A binder for this site on a DUF2188 domain-containing protein has a mixed surface to satisfy. Strands display valines and a tyrosine among charged and hydroxyl-bearing side chains, while the neighbouring loops are largely polar. Covering such a surface buries nonpolar area, but it also takes water away from groups that then need new partners.

The target sequence: MKEFSVVPNKDSSAWMVKVEDVSPVHSYNNKMEAIEKAKELAKEDQPSKISLYDGNHELEEVITV

The starting antibody Fv: VH: DVQLQESGPGLVKPSQSLSLTCSVTGYSITSFYYWSWIRQFPGNKLEWMGYISYSGSTYFNPSLKSRFSITRDTSKNQFFLKLNSVTTEDTATYYCTRSTKDFLFFSFWGQGTSVTVSS VL: DIQLTQTTSSLSASLGDRVTISCRASQDIDDDLNWYQQKPDGTVKLLIYYADKLRSGVPSRFTASGSGRDYSLAISNLEQEDIATYFCQQSESYPLTFGGGTKLEIK

Modelled complex:
């Protein structure tokens, strides 16, 4: 199962889309843009999971695609 | 509410194997997180021992070499520590806890269980 | 392995005081440093993550700072409940490692 993460930087000023344990592939100033990109990538590489973090670096949600 | 609780024997003889259980309630160990064992020696020194991930992958502190393993029973929502060939130097309080892959801090800890290795 | 040194192993202070606990890493850890409180009964609680981020539910009299190799935890307006041992922990690289702890006592 392929794993994606939407992860804030320290200040929550940028949001990265990470794929497995690889360095961040995409960075966005807007959390929703990062989520949409993660969903796009996950849809093309099923089955997969997307882990969403909140601005306090806590796990908010895990989406199965 | 997420809770972790350690259990197992408090006394183990040298050269035998130590086995401990972490029972997790309020969250499935297969959903997310890295599930870790940390021990505290007399004198307060803490050592991270290793994890088993939500997917079943493991990674262990090299200091434990091949003596240490972590397994799980997903139907009971439990994960286990096994430490072979124990010596008195393995006397410690053992904690189970969890972190995420992306942020390696430990937000929930069990109460700890004391283990003495003695003849 | 990254070593963390808490040079002060024991600290004694009065109620209402401000104390500072130091942690020095053997190399730059890029703010990947966390602080824990261990009460006398053995219970452990995360206070600070990412060098200076206060965990939700932790009193604001706990603050932290630092960068590179040098980090500190400050506790202001000390209360009886702050009797504990405080540990730093680095999350920059495996194996994850802890400082030796600083025991805080109220005199």
């Amino acid at each position: 199962m392929k794993e994606f993460s939407v992860v804030p930087n320290k200040d929550s000023s940028a949001w990265m889309v990470k794929v497995e344990d690889v360095s961040p592939v995409h960075s966005y100033n807007n959390k929703m843009e990062a989520i949409e990109k993660a969903k796009e990538l996950a849809k093309e590489d099923q089955p997969s999971k997307i882990s969403l973090y909140d601005g306090n670096h806590e796990l908010e949600e895990v989406i199965t695609v | 509410d997420v809770q972790l609780q350690e259990s197992g024997p408090g006394l183990v003889k040298p050269s035998q194997s130590l086995s401990l259980t972490c029972s997790v309630t309020g969250y499935s160990i297969t959903s997310f997180y890295y599930w870790s064992w940390i021990r505290q020696f007399p004198g307060n020194k803490l050592e991270w021992m290793g994890y088993i991930s939500y997917s079943g992958s493991t990674y262990f502190n090299p200091s434990l070499k091949s003596r240490f393993s972590i397994t799980r029973d997903t139907s009971k929502n439990q994960f286990f520590l096994k430490l072979n060939s124990v010596t008195t130097e393995d006397t410690a309080t053992y904690y189970c806890t969890r972190s995420t892959k992306d942020f390696l801090f430990f937000s929930f800890w069990g109460q700890g269980t004391s283990v003495t290795v003695s003849s | 392995d990254i070593q963390l040194t808490q040079t002060t192993s024991s600290l004694s202070a009065s109620l209402g005081d401000r104390v500072t606990i130091s942690c020095r890493a053997s190399q730059d850890i890029d703010d990947d440093l966390n602080w824990y409180q261990q009460k006398p009964d053995g219970t452990v609680k995360l206070l600070i993550y990412y060098a200076d981020k206060l965990r939700s539910g932790v009193p604001s009299r706990f603050t932290a700072s630092g960068s590179g190799r040098d980090y500190s935890l400050a506790i202001s307006n000390l209360e009886q409940e702050d009797i504990a041992t405080y540990f730093c922990q680095q999350s920059e690289s495996y194996p994850l490692t802890f400082g030796g702890g600083t025991k805080l006592e109220i005199k």

Every structure and binding effect here is a computational prediction, with no experimental measurement behind it. Numbering is sequential along each chain. Binder residues and substitutions carry VH or VL; residues without a chain label belong to the target.

In the starting model, the VH loops cover the strands and nearby Leu59, with CDR-H3 over Val7 and Tyr53. VL meets the loops around Lys10 and His57. Each candidate is made from the running best, initially this starting design.

Does VH Y54N give the target a stronger partner than the running best? No, it is predicted to give an equivalent one. In CDR-H2, VH Tyr54 rests against Glu3 and hydrogen-bonds to it. Asparagine keeps the bond without the ring contact. New polar links form to Lys49, Asp21 and Glu3, while packing against Val62 and Leu59 is reduced. These changes may offset one another, and the starting design stays.

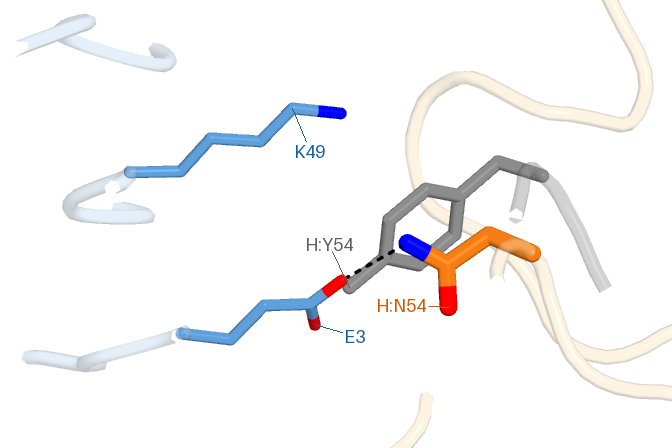
VH Y54N near target Glu3 and Lys49, with the old side chain gray, the new one orange and target residues blue. In every panel, a dashed line is a polar contact in that particular model; the description keeps to bonds found in a majority of the models.

What do VH F32H and VH D102F together do to complex formation? They are predicted to favour it. In CDR-H3, VH Asp102 hydrogen-bonds to Ser5 and Tyr53 and forms a salt bridge with Lys18. Phenylalanine gives up those bonds and lies across Ser5, Val7, Lys18, Asp21 and Tyr53. A ring may suit this patch because it covers nonpolar surface and removes a negative charge near Asp21. In CDR-H1, VH His32 keeps the old phenylalanine's contact with Leu59, lets go of Ser51 and Val62, and hydrogen-bonds to Tyr53. Neither substitution can be credited alone, and both enter the running best.

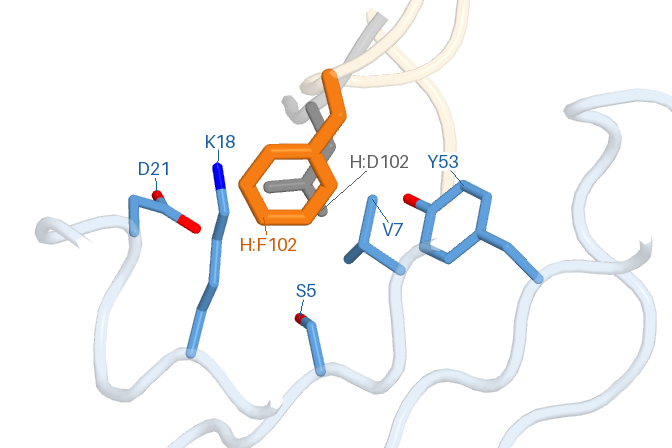
VH D102F with target Ser5, Val7, Lys18, Asp21 and Tyr53.

Gain, loss or no change from VH Y33L with VH F103M? A large predicted loss. In the running best, VH Tyr33 of CDR-H1 leans on Leu59, and VH Phe103 of CDR-H3 sits against Val7, Pro8, Tyr53 and His57. The replacements are hydrophobic but lack flat rings, so shape may matter here. The candidate cannot be placed reliably on the target, leaving its contacts unknown.

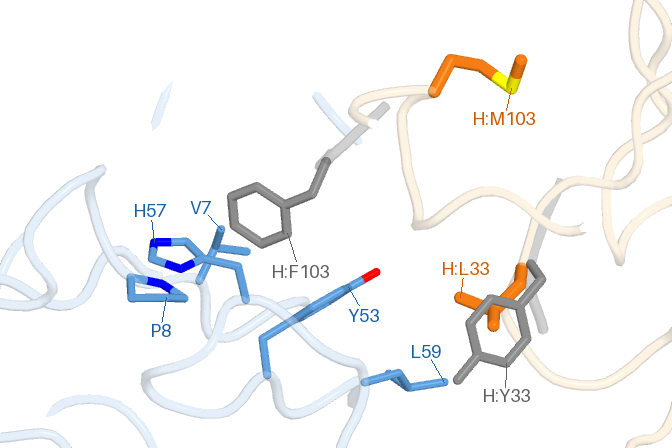
VH F103M and VH Y33L laid onto the earlier design's pose, with target Val7, Pro8, Tyr53, His57 and Leu59.

True or false: VH F103D with VL D30F would boost the binder's affinity? False; predicted affinity falls steeply. No dependable binding arrangement emerges. Aspartate in place of VH Phe103 would bring a charge against Val7 and Pro8, where shedding its water is probably costly. VL Asp30, in CDR-L1, bonds to Lys10 through its backbone, which phenylalanine could still do, though without a charge to attract the lysine.

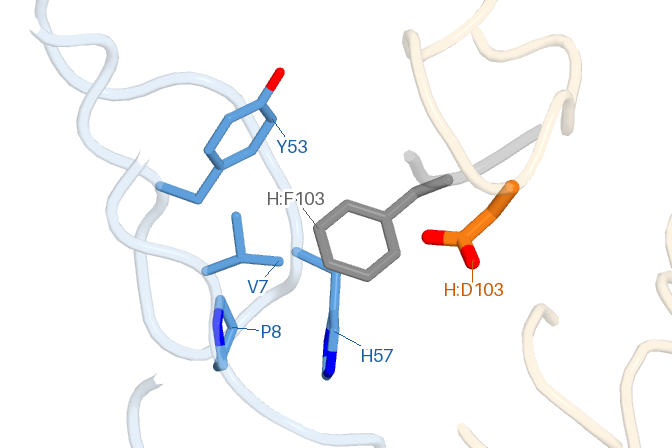
VH F103D laid onto the earlier design's pose, with target Val7, Pro8, Tyr53 and His57.

Is the candidate with VH Y33W and VL D31E worse at binding than the running best? Yes, it is predicted to be much worse. Tryptophan is bulkier than the tyrosine that meets Leu59 and may fit poorly. In CDR-L1, VL Asp31 only grazes Lys10, and glutamate keeps its charge on a longer arm. The modelled complex is too uncertain to show which substitution does the damage.

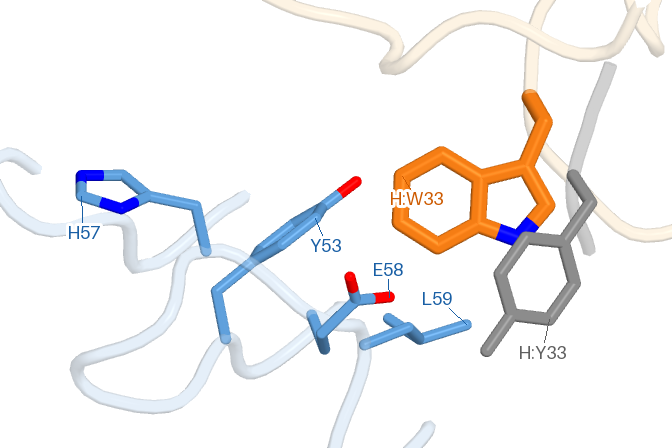
VH Y33W with target Tyr53, His57, Glu58 and Leu59.

Would VH F102L with VH S107T give the target a stronger partner? No, a far weaker one is predicted. Both lie in CDR-H3. Leucine offers less surface than the ring spanning Val7, Tyr53 and their neighbours. Threonine retains the hydroxyl with which VH Ser107 bonds to Glu58, but adds a methyl group that could crowd it. Both explanations are tentative, since the candidate finds no reliable placement.

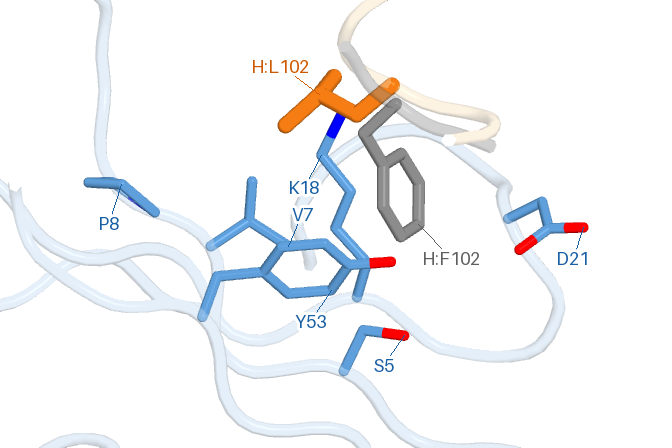
VH F102L laid onto the earlier design's pose, with target Ser5, Val7, Pro8, Lys18, Asp21 and Tyr53.

How do VH H32R and VH T100L affect complex formation? They are predicted to disfavour it strongly. VH His32 hydrogen-bonds to Tyr53 and touches Leu59, while VH Thr100 in CDR-H3 rests against that same tyrosine. A long, charged arginine and a larger leucine might overcrowd this region, although the new contacts cannot be read with any confidence.

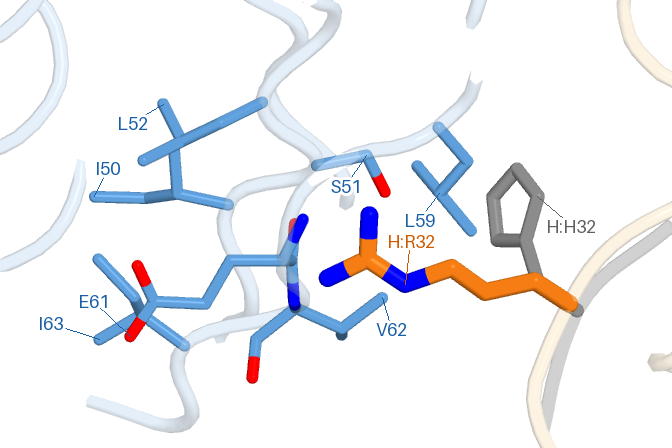
VH H32R laid onto the earlier design's pose, with target residues including Ser51, Leu59, Glu61 and Val62.

Gain, loss or no change from VH Y34Q with VH T100N? Essentially no predicted change. VH position 34, in CDR-H1, has no lasting contact with the target as either tyrosine or glutamine. VH Asn100 preserves threonine's contact with Tyr53 and adds a hydrogen bond to the backbone of His57. A small polar side chain seems acceptable there, but the extra bond brings no evident net benefit, and the running best stands.

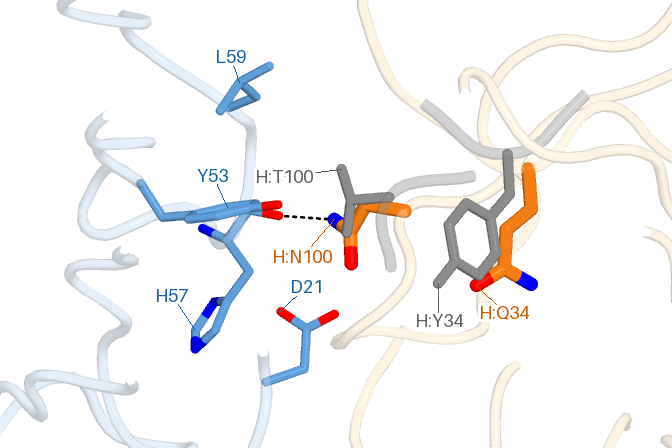
VH T100N and VH Y34Q with target Asp21, Tyr53, His57 and Leu59.

True or false: VH H32F with VL Y50N would raise affinity? False; the expected affinity drops sharply. The first restores the starting phenylalanine, which cannot make histidine's hydrogen bond to Tyr53. The second removes a CDR-L2 ring that lies against Lys10 and His57, and asparagine is probably too small to cover both. No trustworthy model of the complex results, so the two effects remain entangled.

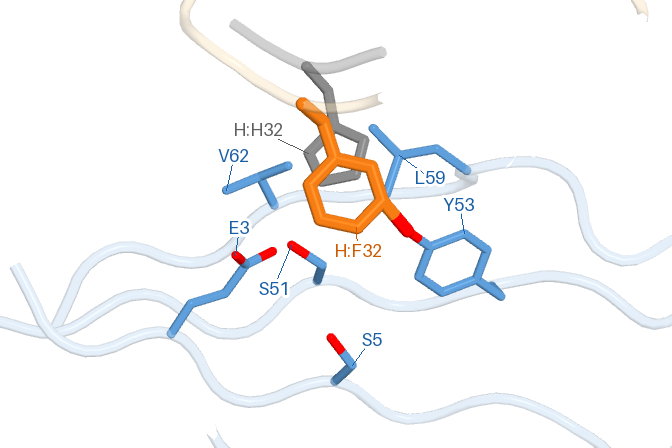
VH H32F with target Glu3, Ser5, Ser51, Tyr53, Leu59 and Val62.

Does the candidate with VH Y33F and VL K53A bind worse than the running best? Yes, it is predicted to bind worse. Phenylalanine keeps the ring that meets Leu59 and drops only the hydroxyl. Alanine shortens a CDR-L2 lysine that just brushes Lys10, Asp11 and His57. These modest old contacts do not explain the loss, and the candidate's position on the target is uncertain.

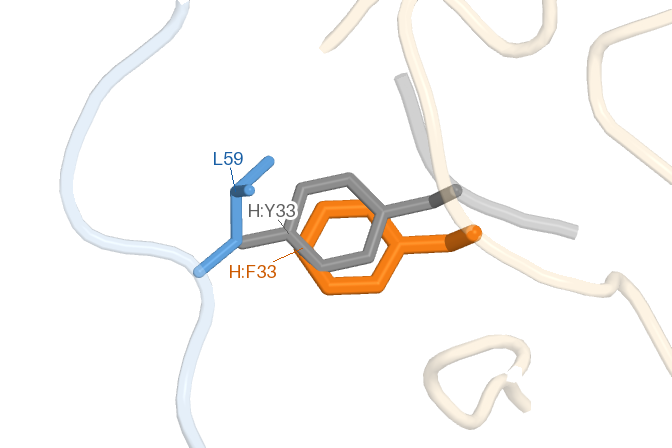
VH Y33F with target Leu59.

Do VH S31M and VH S99N give the target a stronger partner? Yes, a stronger one is predicted. In CDR-H1, VH Ser31 hardly reaches Lys49, whereas the longer, nonpolar methionine settles against Val62, a plausible hydrophobic match. VH position 99, in CDR-H3, makes no regular target contact before or after, though it could influence the loop's shape. Elsewhere, VL Tyr49 gains a hydrogen bond to His57 and VL Arg55 a salt bridge with Glu58. The credit belongs to the pair, and both are carried forward.

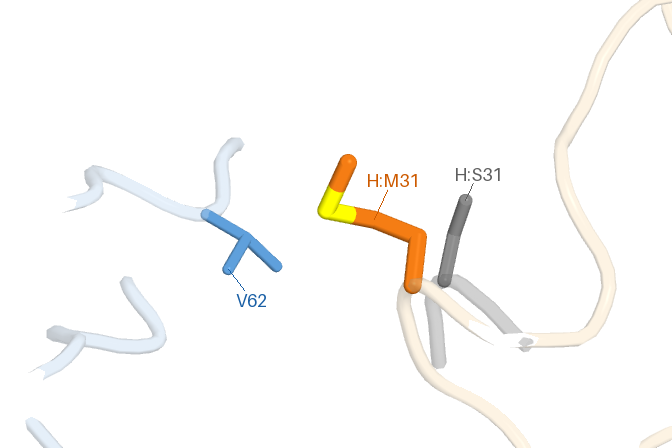
VH S31M with target Val62.

What does VH F102M do to complex formation? It is predicted to disfavour it. Methionine still reaches Val7, Lys18, Asp21 and Tyr53, and its backbone hydrogen-bonds to Tyr53. However, it loses Ser5, and neighbouring VH Phe103 loses Pro8. New VL bonds to Lys10 do not make up the difference. This lone substitution suggests that a broad, rigid ring suits the patch better than a flexible chain.

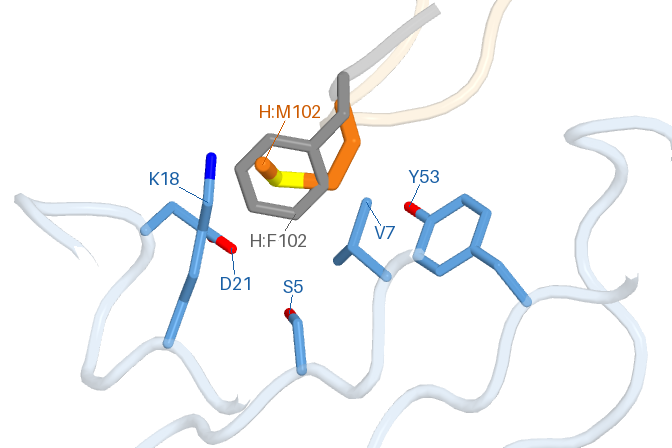
VH F102M with target Ser5, Val7, Lys18, Asp21 and Tyr53.

Gain, loss or no change from VH T100G with VH F103M? A predicted loss. Glycine gives up threonine's contact with Tyr53 and may loosen CDR-H3. Methionine retains Tyr53 and His57 but misses Val7 and Pro8, which the ring covers. VH Met31 also slips off Val62. Thinner packing probably outweighs a new salt bridge from VL Asp30 to Lys10.

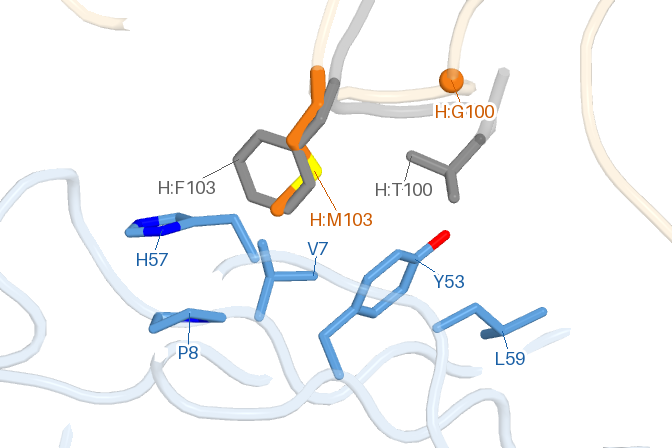
VH F103M and VH T100G with target Val7, Pro8, Tyr53, His57 and Leu59.

True or false: VH Y33V would boost affinity? False; computed affinity goes down a long way. With no second substitution involved, the loss traces to this position. Short, branched valine may fail to replace tyrosine against Leu59 or to support the surrounding loops, though no credible docked arrangement is available to check this.

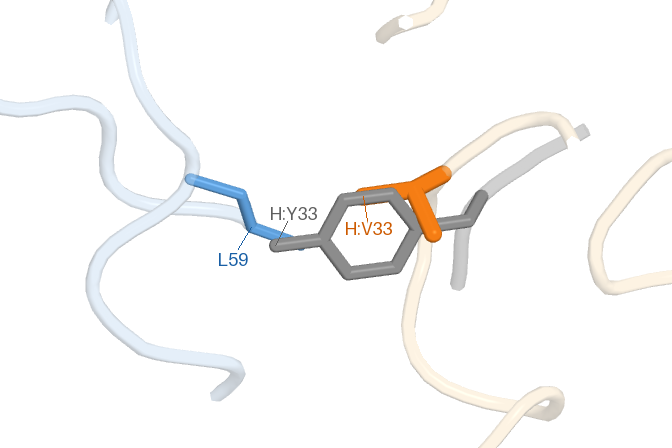
VH Y33V with target Leu59.

Is the candidate with VH Y33I and VL K53P a worse binder than the running best? Yes, the prediction is that it is worse. Isoleucine keeps the Leu59 contact, but adjacent VH His32 loses its hold on Tyr53 and Leu59. Proline abandons the contact VL Lys53 makes with Lys10 and constrains the CDR-L2 backbone. Either could be responsible, but touching Leu59 may be only part of what VH Tyr33 does.

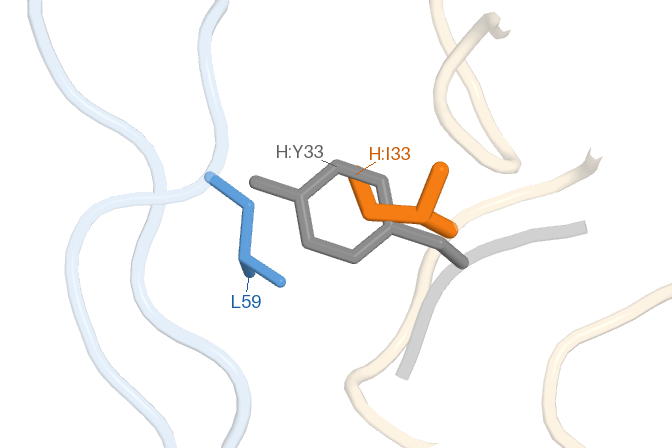
VH Y33I with target Leu59.

Does VL Y49H give the target a stronger partner? Yes, a far stronger one is predicted. This framework tyrosine, just before CDR-L2, hydrogen-bonds to the Asn56 backbone and to His57, which it also lies against. Histidine preserves all of that and fits against Asn56 as well. Elsewhere, VH Ser107 bonds to Glu58 and VL Asp30 forms a salt bridge with Lys10, while VL Lys53 leaves Lys10. The smaller polar ring may let the target loop sit more snugly. This candidate becomes the running best.

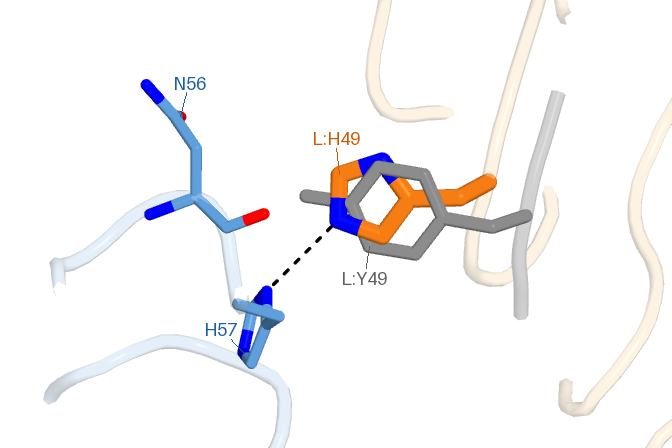
VL Y49H with target Asn56 and His57.

What effect do VH H32G and VH L104R have on complex formation? They are predicted to leave it about the same. VH His32 by now simply rests on Leu59, which glycine scarcely reaches. VH position 104, in CDR-H3, has no persistent target contact as leucine or arginine. VH Tyr33 gains hydrogen bonds to Glu58 and the Leu59 backbone, and VH Phe105 meets Glu58, while VL Asp30 and VL Asp32 lose their bonds to Lys10. The exchanges seem to balance, and the running best is kept.

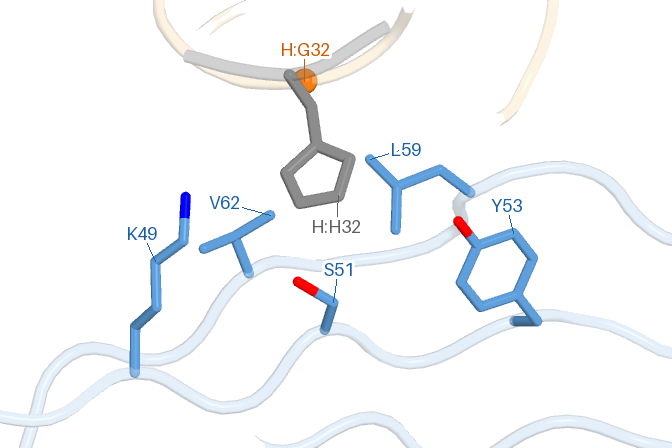
VH H32G with target Lys49, Ser51, Tyr53, Leu59 and Val62.

The best design overall carries VH S31M, F32H, S99N and D102F together with VL Y49H. Its interface is modelled with confidence, and it is predicted to bind far better than the starting design.

Its sequence: VH: DVQLQESGPGLVKPSQSLSLTCSVTGYSITMHYYWSWIRQFPGNKLEWMGYISYSGSTYFNPSLKSRFSITRDTSKNQFFLKLNSVTTEDTATYYCTRNTKFFLFFSFWGQGTSVTVSS VL: DIQLTQTTSSLSASLGDRVTISCRASQDIDDDLNWYQQKPDGTVKLLIHYADKLRSGVPSRFTASGSGRDYSLAISNLEQEDIATYFCQQSESYPLTFGGGTKLEIK

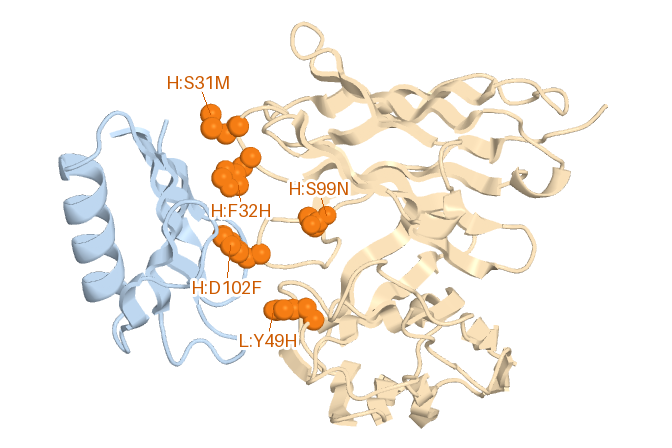
The whole final complex, with the target pale blue, the binder pale orange and side chains that differ from the start as orange spheres.

The predictions favour an aromatic centre: VH Phe102 and VH Phe103 over Val7 and Tyr53, with VH Tyr33 against Leu59 and VL Tyr50 against Lys10 and His57. The clearest single gain comes from a compact, hydrogen-bonding histidine at VL position 49, beside Asn56 and His57. Small polar residues suit VH position 100, and methionine at VH position 31 can reach Val62, though its benefit appears only as part of a pair.

Around that centre, the favoured design matches charges, with VH Lys101 facing Glu3 and Asp21, VL Asp30 and VL Asp32 facing Lys10, and VL Arg55 facing Glu58. VH positions 32, 34, 54 and 104 tolerate at least some change. The predictions argue against replacing VH Tyr33 or trading VH Phe102 for an aliphatic chain and, on evidence from paired substitutions only, against removing the rings of VH Phe103 or VL Tyr50. An extra hydrogen bond or salt bridge is not expected to rescue a design that gives up this central packing.